Target, a DUF86 domain-containing protein from a Thermoprotei archaeon (the sequence may be one domain of it): MLKIFKDIQDALDELKAITRFSESDFLSNRTLRFSARFSVIQIVEAASDLGIAILEKDFSETAESYREVFTKLALKGVIKSETAEELEKMSSLRNMIIHRYWGVDDRKIYQRGRRICV
Starting binder, a 69-residue minibinder: MSKKELKKLKKKGKKLKKEYEKVGNAIAFMLLFDLFMYFIEKGDGETALTIYNMLKKMVLEAIEDAKNQ

Here is the predicted structure of the unmutated complex.
């Protein structure tokens, strides 16, 4: 469990480090844009791994998908329904990123950010 | 490319960078806060302390960012 929390911290640290590059570097450097995308994905995947560990250890349950994990966590009262909804939305975005030629539609990530942080 | 067009691209890049950080921090904070409350209720002080330190770091970094504007 501590390792999974470290994965979240590593992703947050990476996002912070990326903001220190110039805007020109970010726009011209595909590796930086991929790193930002993958850091967000890493947070969602770590959240799923934590959820699976909690369900197995505390509730003797399993889950077959990210959506099932977050839904069950909310039903068990581990996280709020609002938190589960946002994680489920980001899990759908993760699937889109993986399936679309390793390309990411930056508009969809941008729109997600506006909704979450309103 | 004109200087005006370059300035617009730099502004777009700054905004996009900021949105990735904002989304990642928001999701992580929501998750960690809920888990903190869960592990406190369970009496797992070691796990709760780990999460507390992560939440504290996020807040301190946000305060530092606000000061550097």
């Amino acid at each position: 469990m501590l390792k999974i929390f470290k994965d979240i911290q590593d992703a947050l640290d990476e996002l912070k480090a990326i903001t220190r590059f110039s805007e020109s570097d970010f726009l011209s450097n595909r590796t930086l844009r991929f790193s930002a995308r993958f850091s967000v994905i890493q947070i969602v995947e770590a959240a799923s791994d934590l959820g699976i560990a909690i369900l197995e250890k505390d509730f003797s349950e399993t889950a077959e998908s990210y959506r099932e994990v977050f839904t069950k966590l909310a039903l068990k009262g581990v996280i709020k329904s609002e938190t589960a909804e946002e994680l489920e939305k980001m899990s759908s975005l993760r699937n889109m990123i993986i399936h679309r030629y390793w390309g990411v539609d930056d508009r969809k990530i941008y729109q997600r950010g506006r909704r979450i942080c309103v | 490319m004109s200087k005006k067009e370059l300035k617009k691209l730099k502004k777009k890049g700054k905004k996009l960078k900021k949105e990735y950080e904002k989304v990642g921090n928001a999701i992580a904070f929501m998750l960690l806060f809920d888990l903190f409350m869960y592990f406190i209720e369970k009496g797992d002080g070691e796990t709760a302390l780990t999460i507390y330190n992560m939440l504290k770091k996020m807040v301190l970094e946000a305060i530092e960012d606000a000061k550097n504007q």

All structures and outcomes reported here were computed; none was measured, and whether any of these designs truly binds is unknown. The modelled site on the target was mostly helical. It combined a greasy surface (L2, F5, I8, L12, A47, L50, I54, F59, L87, M90) with charged residues (D13, K16, R20, D58, E82, E86) and the loop segment V78 to K80. The starting binder was a bundle of three helices. Its helix 2 lay centrally, with L32 on F5, M30 against E82, T83 and E86, D34 hydrogen-bonded to T83 and the K80 backbone, and K42 in a salt bridge with D58. Helix 3 placed T47, T50, I51 and M54 around F5, and helix 1 reached T19, E23 and F26.

The first mutant combined E19L and I51K. E19, on helix 1, had no steady target contact, while I51, on helix 3, lay against F5. The takeaway for E19L with I51K was that predicted binding improved, and this mutant became the best design so far. L19 still had no steady contact and K51 still touched F5, but the pose shifted: the N25 backbone gained a hydrogen bond to R115 and A26 met C117, while helix 1 lost contacts with T19, E23 and F26. The contacts do not show which mutation mattered.

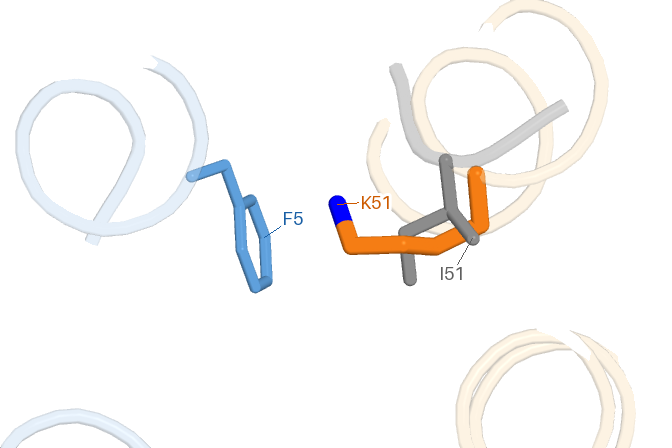
I51K beside target residue F5, with the old side chain in gray, the new one in orange and the target in blue. Each close-up shows one of several predicted models, with close polar atoms joined by dashes; the discussion ignores those that don't recur across predictions.

The next mutant carried A26M and M54F. A26, in the loop before helix 2, touched C117 and V118 and shared a backbone hydrogen bond with V118; M54, on helix 3, touched Q9. Relative to the best design so far, the pair was predicted to strongly disfavor complex formation, and it was dropped. M26 spread over I116, C117 and V118, and F54 stayed on Q9, but the N25 backbone bond to R115 was lost. The larger side chain at 26 may have crowded the loop, though M54F could also have contributed.

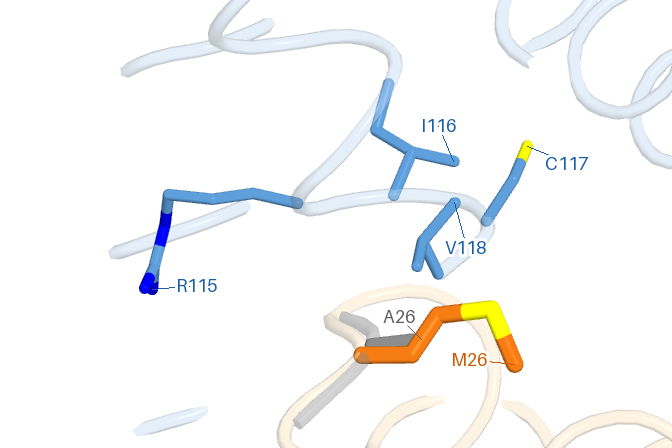
A26M near target residues R115, I116, C117 and V118.

A26L was then paired with M30D. A26 had the same contacts as before, and M30, on helix 2, covered E82, T83 and E86. Introducing A26L and M30D was predicted to lower binding to the target by a large margin, so the best design so far stayed in place. L26 reached I116 and C117 without the V118 backbone bond, and D30 kept only a faint contact with T83. An acid facing E82 and E86 probably met charge repulsion, but the two effects cannot be separated.

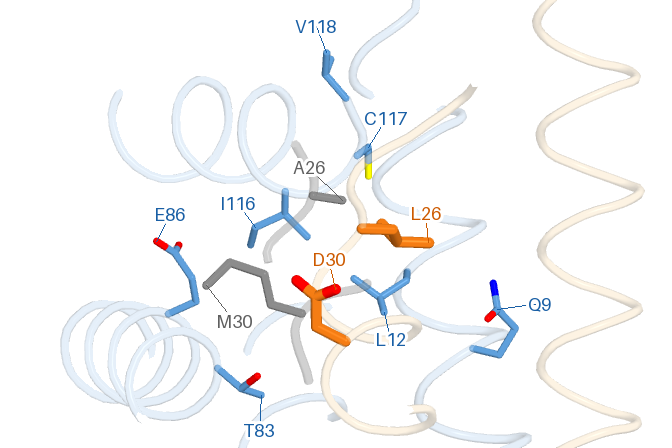
A26L and M30D near target residues Q9, L12, T83, E86, I116, C117 and V118.

L35P was a single mutation in the middle of helix 2, where L35 made light contact with L50, I54, V78 and I79. The takeaway for L35P was that predicted binding deteriorated severely; the mutant was not kept. P35 touched only V78, and the pose shifted, losing the contacts of N25 with R115 and of A26 with C117. Proline fits poorly inside a helix, which likely disturbed the segment carrying much of the interface.

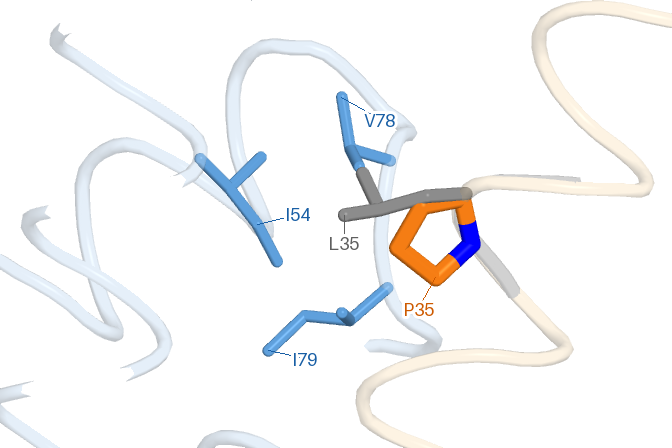
L35P near target residues I54, V78 and I79, with the old binder laid onto the new pose.

N25Q and I27W came together at the start of helix 2. The N25 backbone hydrogen-bonded to R115, while I27 sat among E86, M90, R115 and I116 and shared backbone hydrogen bonds with R115 and I116. Relative to the best design so far, this pair was predicted to disfavor complex formation strongly, and it was set aside. The model gave neither new residue a reliable placement. Tryptophan may simply have been too large there, but N25Q was not tested apart from it.

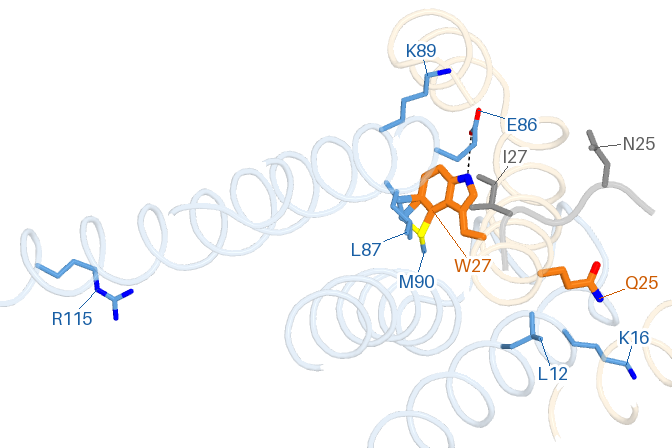
N25Q and I27W near target residues L12, K16, E86, L87, K89, M90 and R115.

T50Y changed a helix 3 residue that only grazed F5. Introducing T50Y was predicted to leave binding to the target essentially intact, and the best design so far was retained. Y50 made fuller contact with L2 and F5, as expected of a larger aromatic ring, yet this brought no predicted gain.

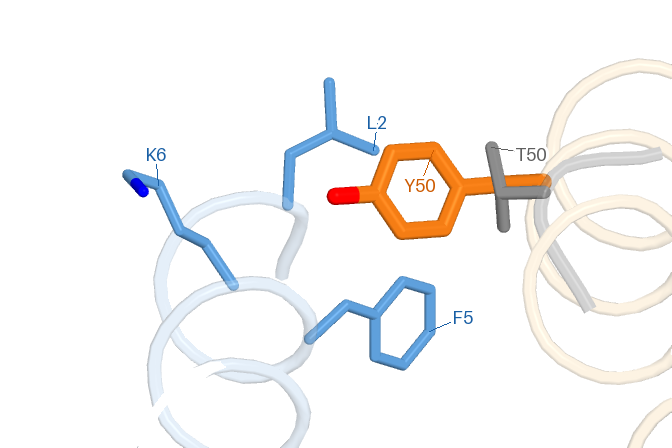
T50Y near target residues L2, F5 and K6.

I27T and L31F altered two helix 2 positions. I27 had the contacts described above, and L31 touched T83 and L87. The takeaway for I27T with L31F was that predicted binding improved, making this mutant the best design so far. T27 kept the backbone bonds, contacted E86, L87 and M90, and added a side-chain hydrogen bond to the R115 backbone. F31 extended over A47, I79, T83 and L87. The wider aromatic surface at 31 is a plausible source of the gain, though the mutations were not separated here.

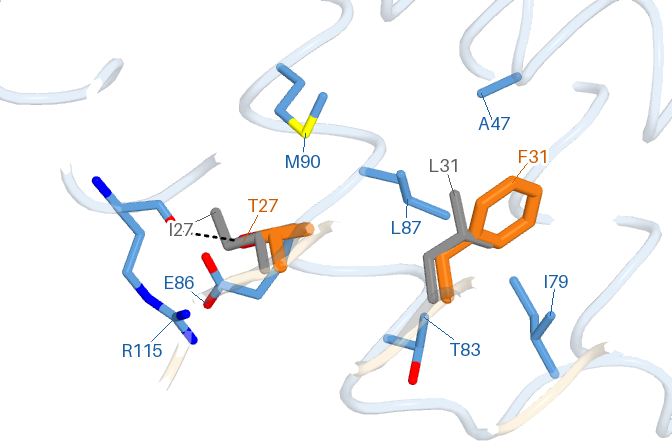
I27T and L31F near target residues A47, I79, T83, E86, L87, M90 and R115.

A26V was next combined with T27D. A26 rested on C117 and V118, and T27 had the contacts just described. Relative to the best design so far, the pair was predicted to strongly disfavor complex formation and was rejected. Neither new side chain was placed reliably. Aspartate near E86 would bring like charges together, a likely but unisolated cause.

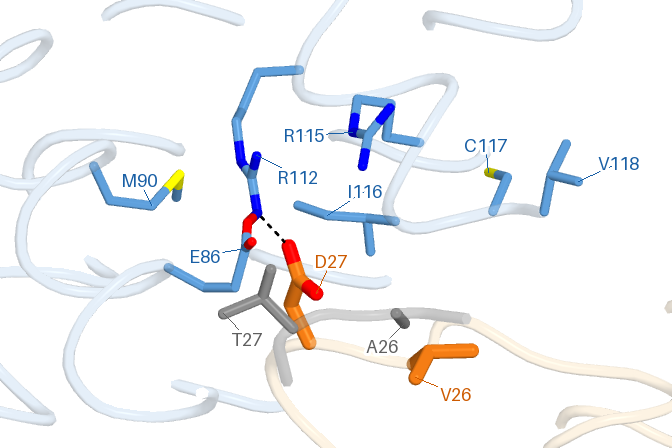
A26V and T27D near target residues E86, M90, R112, R115, I116, C117 and V118.

A26Y tested the loop position alone; A26 again lay on C117 and V118. Introducing A26Y was predicted to lower binding to the target greatly, and the best design so far stood. Y26 touched I116, C117 and V118, but N25 lost its backbone bonds to R115 and V118, and Y20 lost its bond to the V118 backbone. The bulky ring probably displaced this close-fitting loop.

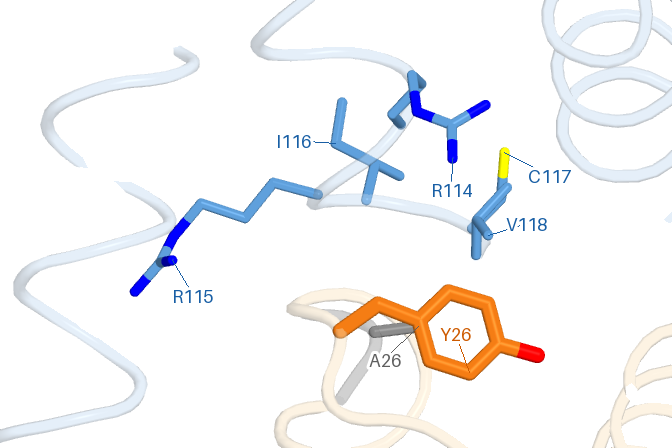
A26Y near target residues R114, R115, I116, C117 and V118.

M30Q and D34G replaced two helix 2 residues. M30 covered E82, T83 and E86; D34 lay on I79 and K80, with hydrogen bonds to T83 and the K80 backbone. The takeaway for M30Q with D34G was that predicted binding deteriorated, and the mutant was not carried forward. Q30 touched only T83, and G34 had slight contact with V78 and I79. Glycine has no side chain to replace the lost hydrogen bonds, although M30Q may share responsibility.

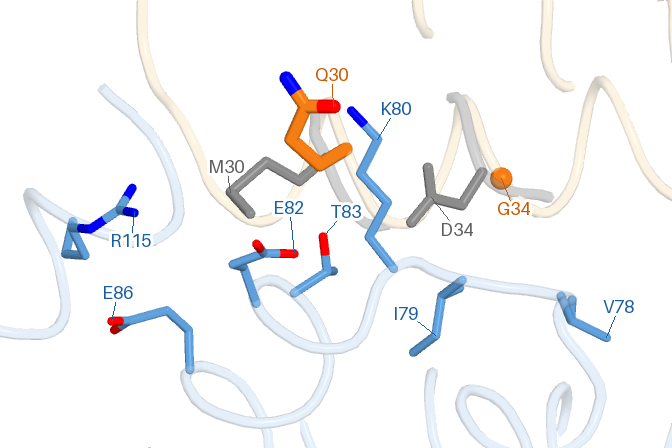
M30Q and D34G near target residues V78, I79, K80, E82, T83, E86 and R115.

A26G and T27I followed. A26 lay on C117 and V118, while T27 contacted E86, L87 and M90 and bonded to R115 and I116. Relative to the best design so far, the pair was predicted to leave complex formation nearly unaffected; it did not replace that design. G26 shared a backbone bond with V118, and I27 regained contact with R115 and I116 while keeping its backbone bonds. Both small residues at 26 apparently suit the tight loop.

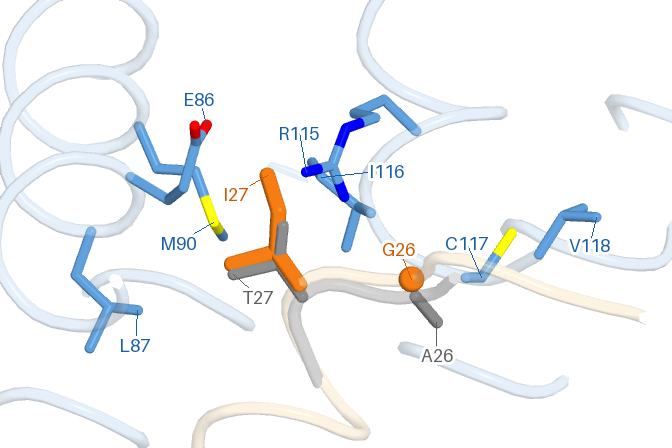
A26G and T27I near target residues E86, L87, M90, R115, I116, C117 and V118.

A28L was joined with M54S. A28, on helix 2, touched L12 and shared a backbone hydrogen bond with I116; M54 touched F5 and Q9. Introducing A28L and M54S was predicted to lower binding to the target, so the best design so far was kept. L28 reached I8 and L12 but lost the I116 backbone bond, and S54 retained only F5. Serine offers less greasy surface than methionine, but either mutation could account for the decline.

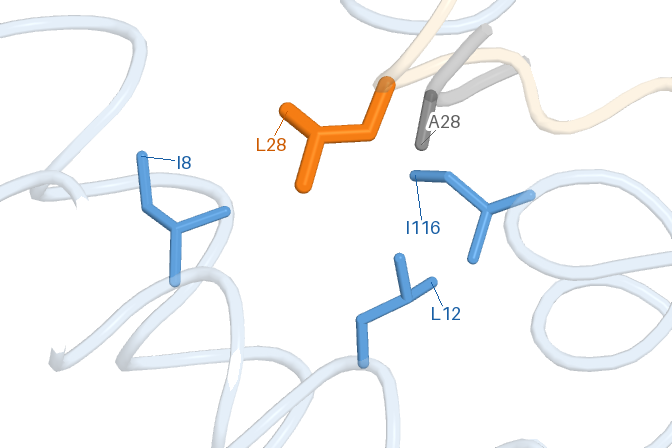
A28L near target residues I8, L12 and I116.

E21D shortened an acidic side chain on helix 1 that had no steady target contact. The takeaway for E21D was that predicted binding held steady, and the best design so far did not change. D21 also made no steady contact, consistent with a conservative swap away from the interface.

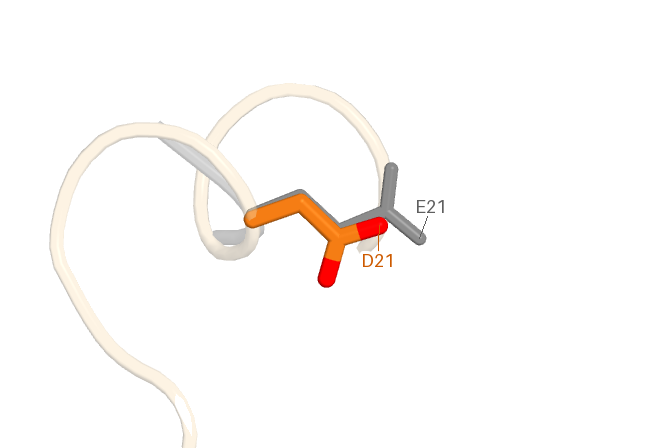
E21D, with no target residue close enough to be drawn.

D34K and F39Y came next. D34 contacted I79 and K80 and bonded to T83 and the K80 backbone; F39, also on helix 2, lay on I54. Relative to the best design so far, these mutations were predicted to strongly disfavor complex formation and were discarded. Neither new residue had a dependable placement. Lysine would put a positive charge near K80, a probable problem, though F39Y was not isolated.

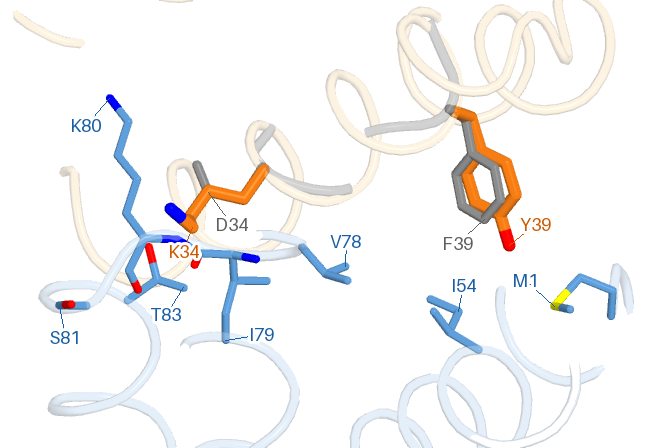
D34K and F39Y near target residues M1, I54, V78, I79, K80, S81 and T83, with the variant laid onto the earlier design's pose.

L32V was paired with D34T. L32 had no steady contact in this model, while D34 kept its contacts with I79, K80 and T83. Introducing L32V and D34T was predicted to lower binding to the target by a large margin, and the best design so far remained. The model positioned neither replacement reliably. Threonine is polar but lacks aspartate's charge, which may matter beside K80; the part played by L32V is unclear.

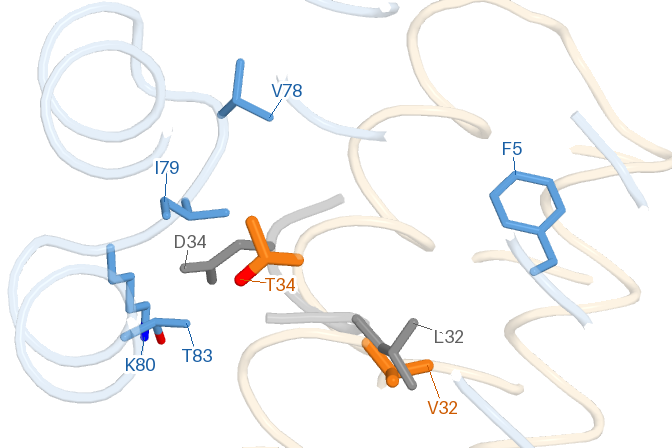
L32V and D34T near target residues F5, V78, I79, K80 and T83.

K51I restored isoleucine on helix 3, where K51 touched F5. The takeaway for K51I was that predicted binding improved, and this mutant became the best design so far. I51 still touched F5, while L35 gained L50 and T47 gained F5. A greasy side chain probably suits this aromatic neighbor better than a charged one.

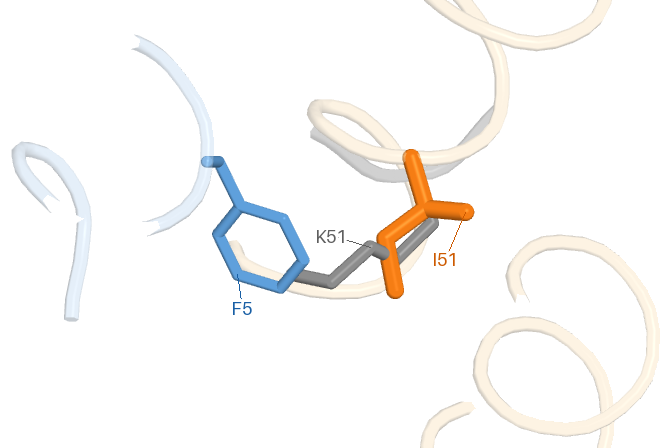
K51I near target residue F5.

D34E was combined with M58L. D34 held its usual contacts with I79, K80 and T83, and M58, on helix 3, brushed C117. Relative to the best design so far, the pair was predicted to leave complex formation about the same, and it was not adopted. E34 reproduced the hydrogen bonds to T83 and the K80 backbone, while L58 only grazed K16. Retaining the acid likely preserved the local chemistry.

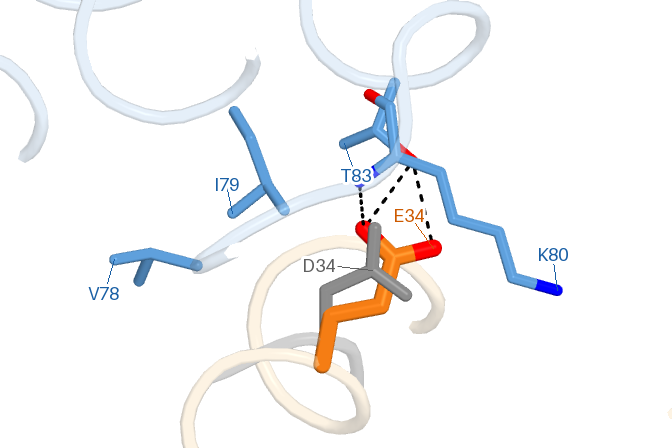
D34E near target residues V78, I79, K80 and T83.

T27S trimmed a helix 2 side chain that touched E86, L87 and M90, beside backbone bonds with R115 and I116. Introducing T27S was predicted to leave binding to the target much as it was, so the best design so far was unchanged. S27 kept the backbone bonds and E86 contact and gained a side-chain bond to the R115 backbone. That small polar group may have offset the lost greasy contacts.

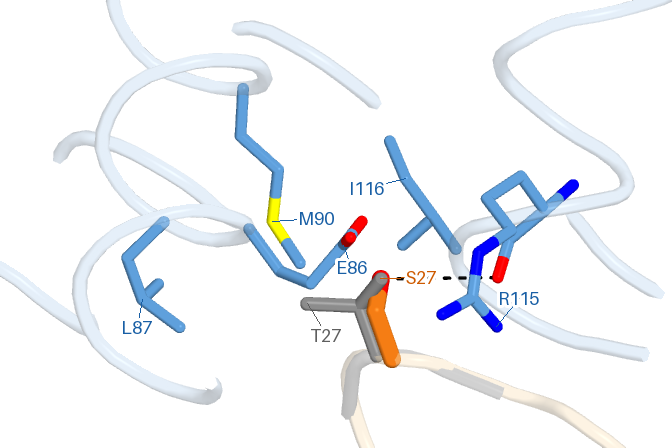
T27S near target residues E86, L87, M90, R115 and I116.

K15A and T27I were then introduced together. K15, on helix 1, had no steady target contact; T27 had the contacts just listed. The takeaway for K15A with T27I was that predicted binding held steady, and the mutant did not displace the best design so far. A15 also lacked a steady contact, while I27 touched E86, M90, R115 and I116 and kept the backbone bonds. Greasy contact apparently served about as well as threonine here.

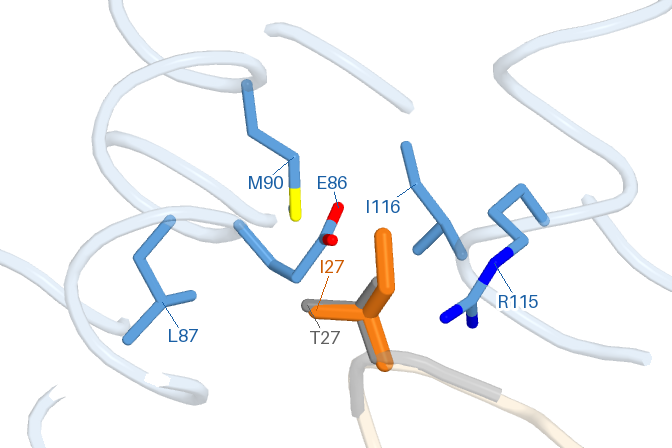
T27I near target residues E86, L87, M90, R115 and I116.

The overall best was therefore the K51I mutant, which differed from the starting binder by E19L, I27T and L31F and was predicted to bind far better.

Final binder: MSKKELKKLKKKGKKLKKLYEKVGNATAFMFLFDLFMYFIEKGDGETALTIYNMLKKMVLEAIEDAKNQ

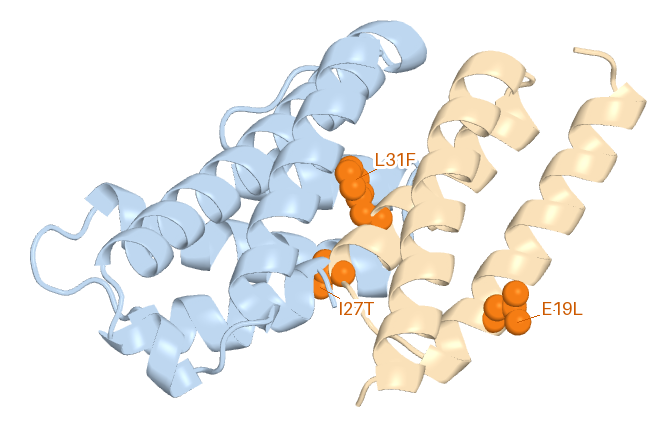
The whole final complex, with the target in pale blue, the binder in pale orange and the side chains that differ from the start shown as orange spheres.

For this target, the predictions favor a binder whose helix 2 carries the center of the interface. Position 26 should stay small: alanine served well and glycine was tolerated alongside T27I, whereas tyrosine alone was strongly unfavorable, as were the pairs containing methionine, leucine or valine. Position 27 accepted threonine, serine or isoleucine, but the pairs containing tryptophan or aspartate fared badly. At 31, phenylalanine is a reasonable choice for the greasy patch around A47, I79 and L87, although its benefit was never isolated. Position 34 calls for an acid that can bond to T83 and the K80 backbone; glutamate was tolerated, while pairs with glycine, lysine or threonine were worse. Methionine at 30 covers E82, T83 and E86, and its polar or acidic replacements appeared only in losing pairs.

Around F5, helix 3 favors isoleucine over lysine at 51, while position 50 tolerated threonine or tyrosine. Proline at 35 should be avoided. The modelled salt bridges from K42 to D58, K57 to D13 and D65 to K16 and R20 match opposite charges sensibly, but those binder positions were never varied. The benefit seen with E19L remains unexplained by direct contacts.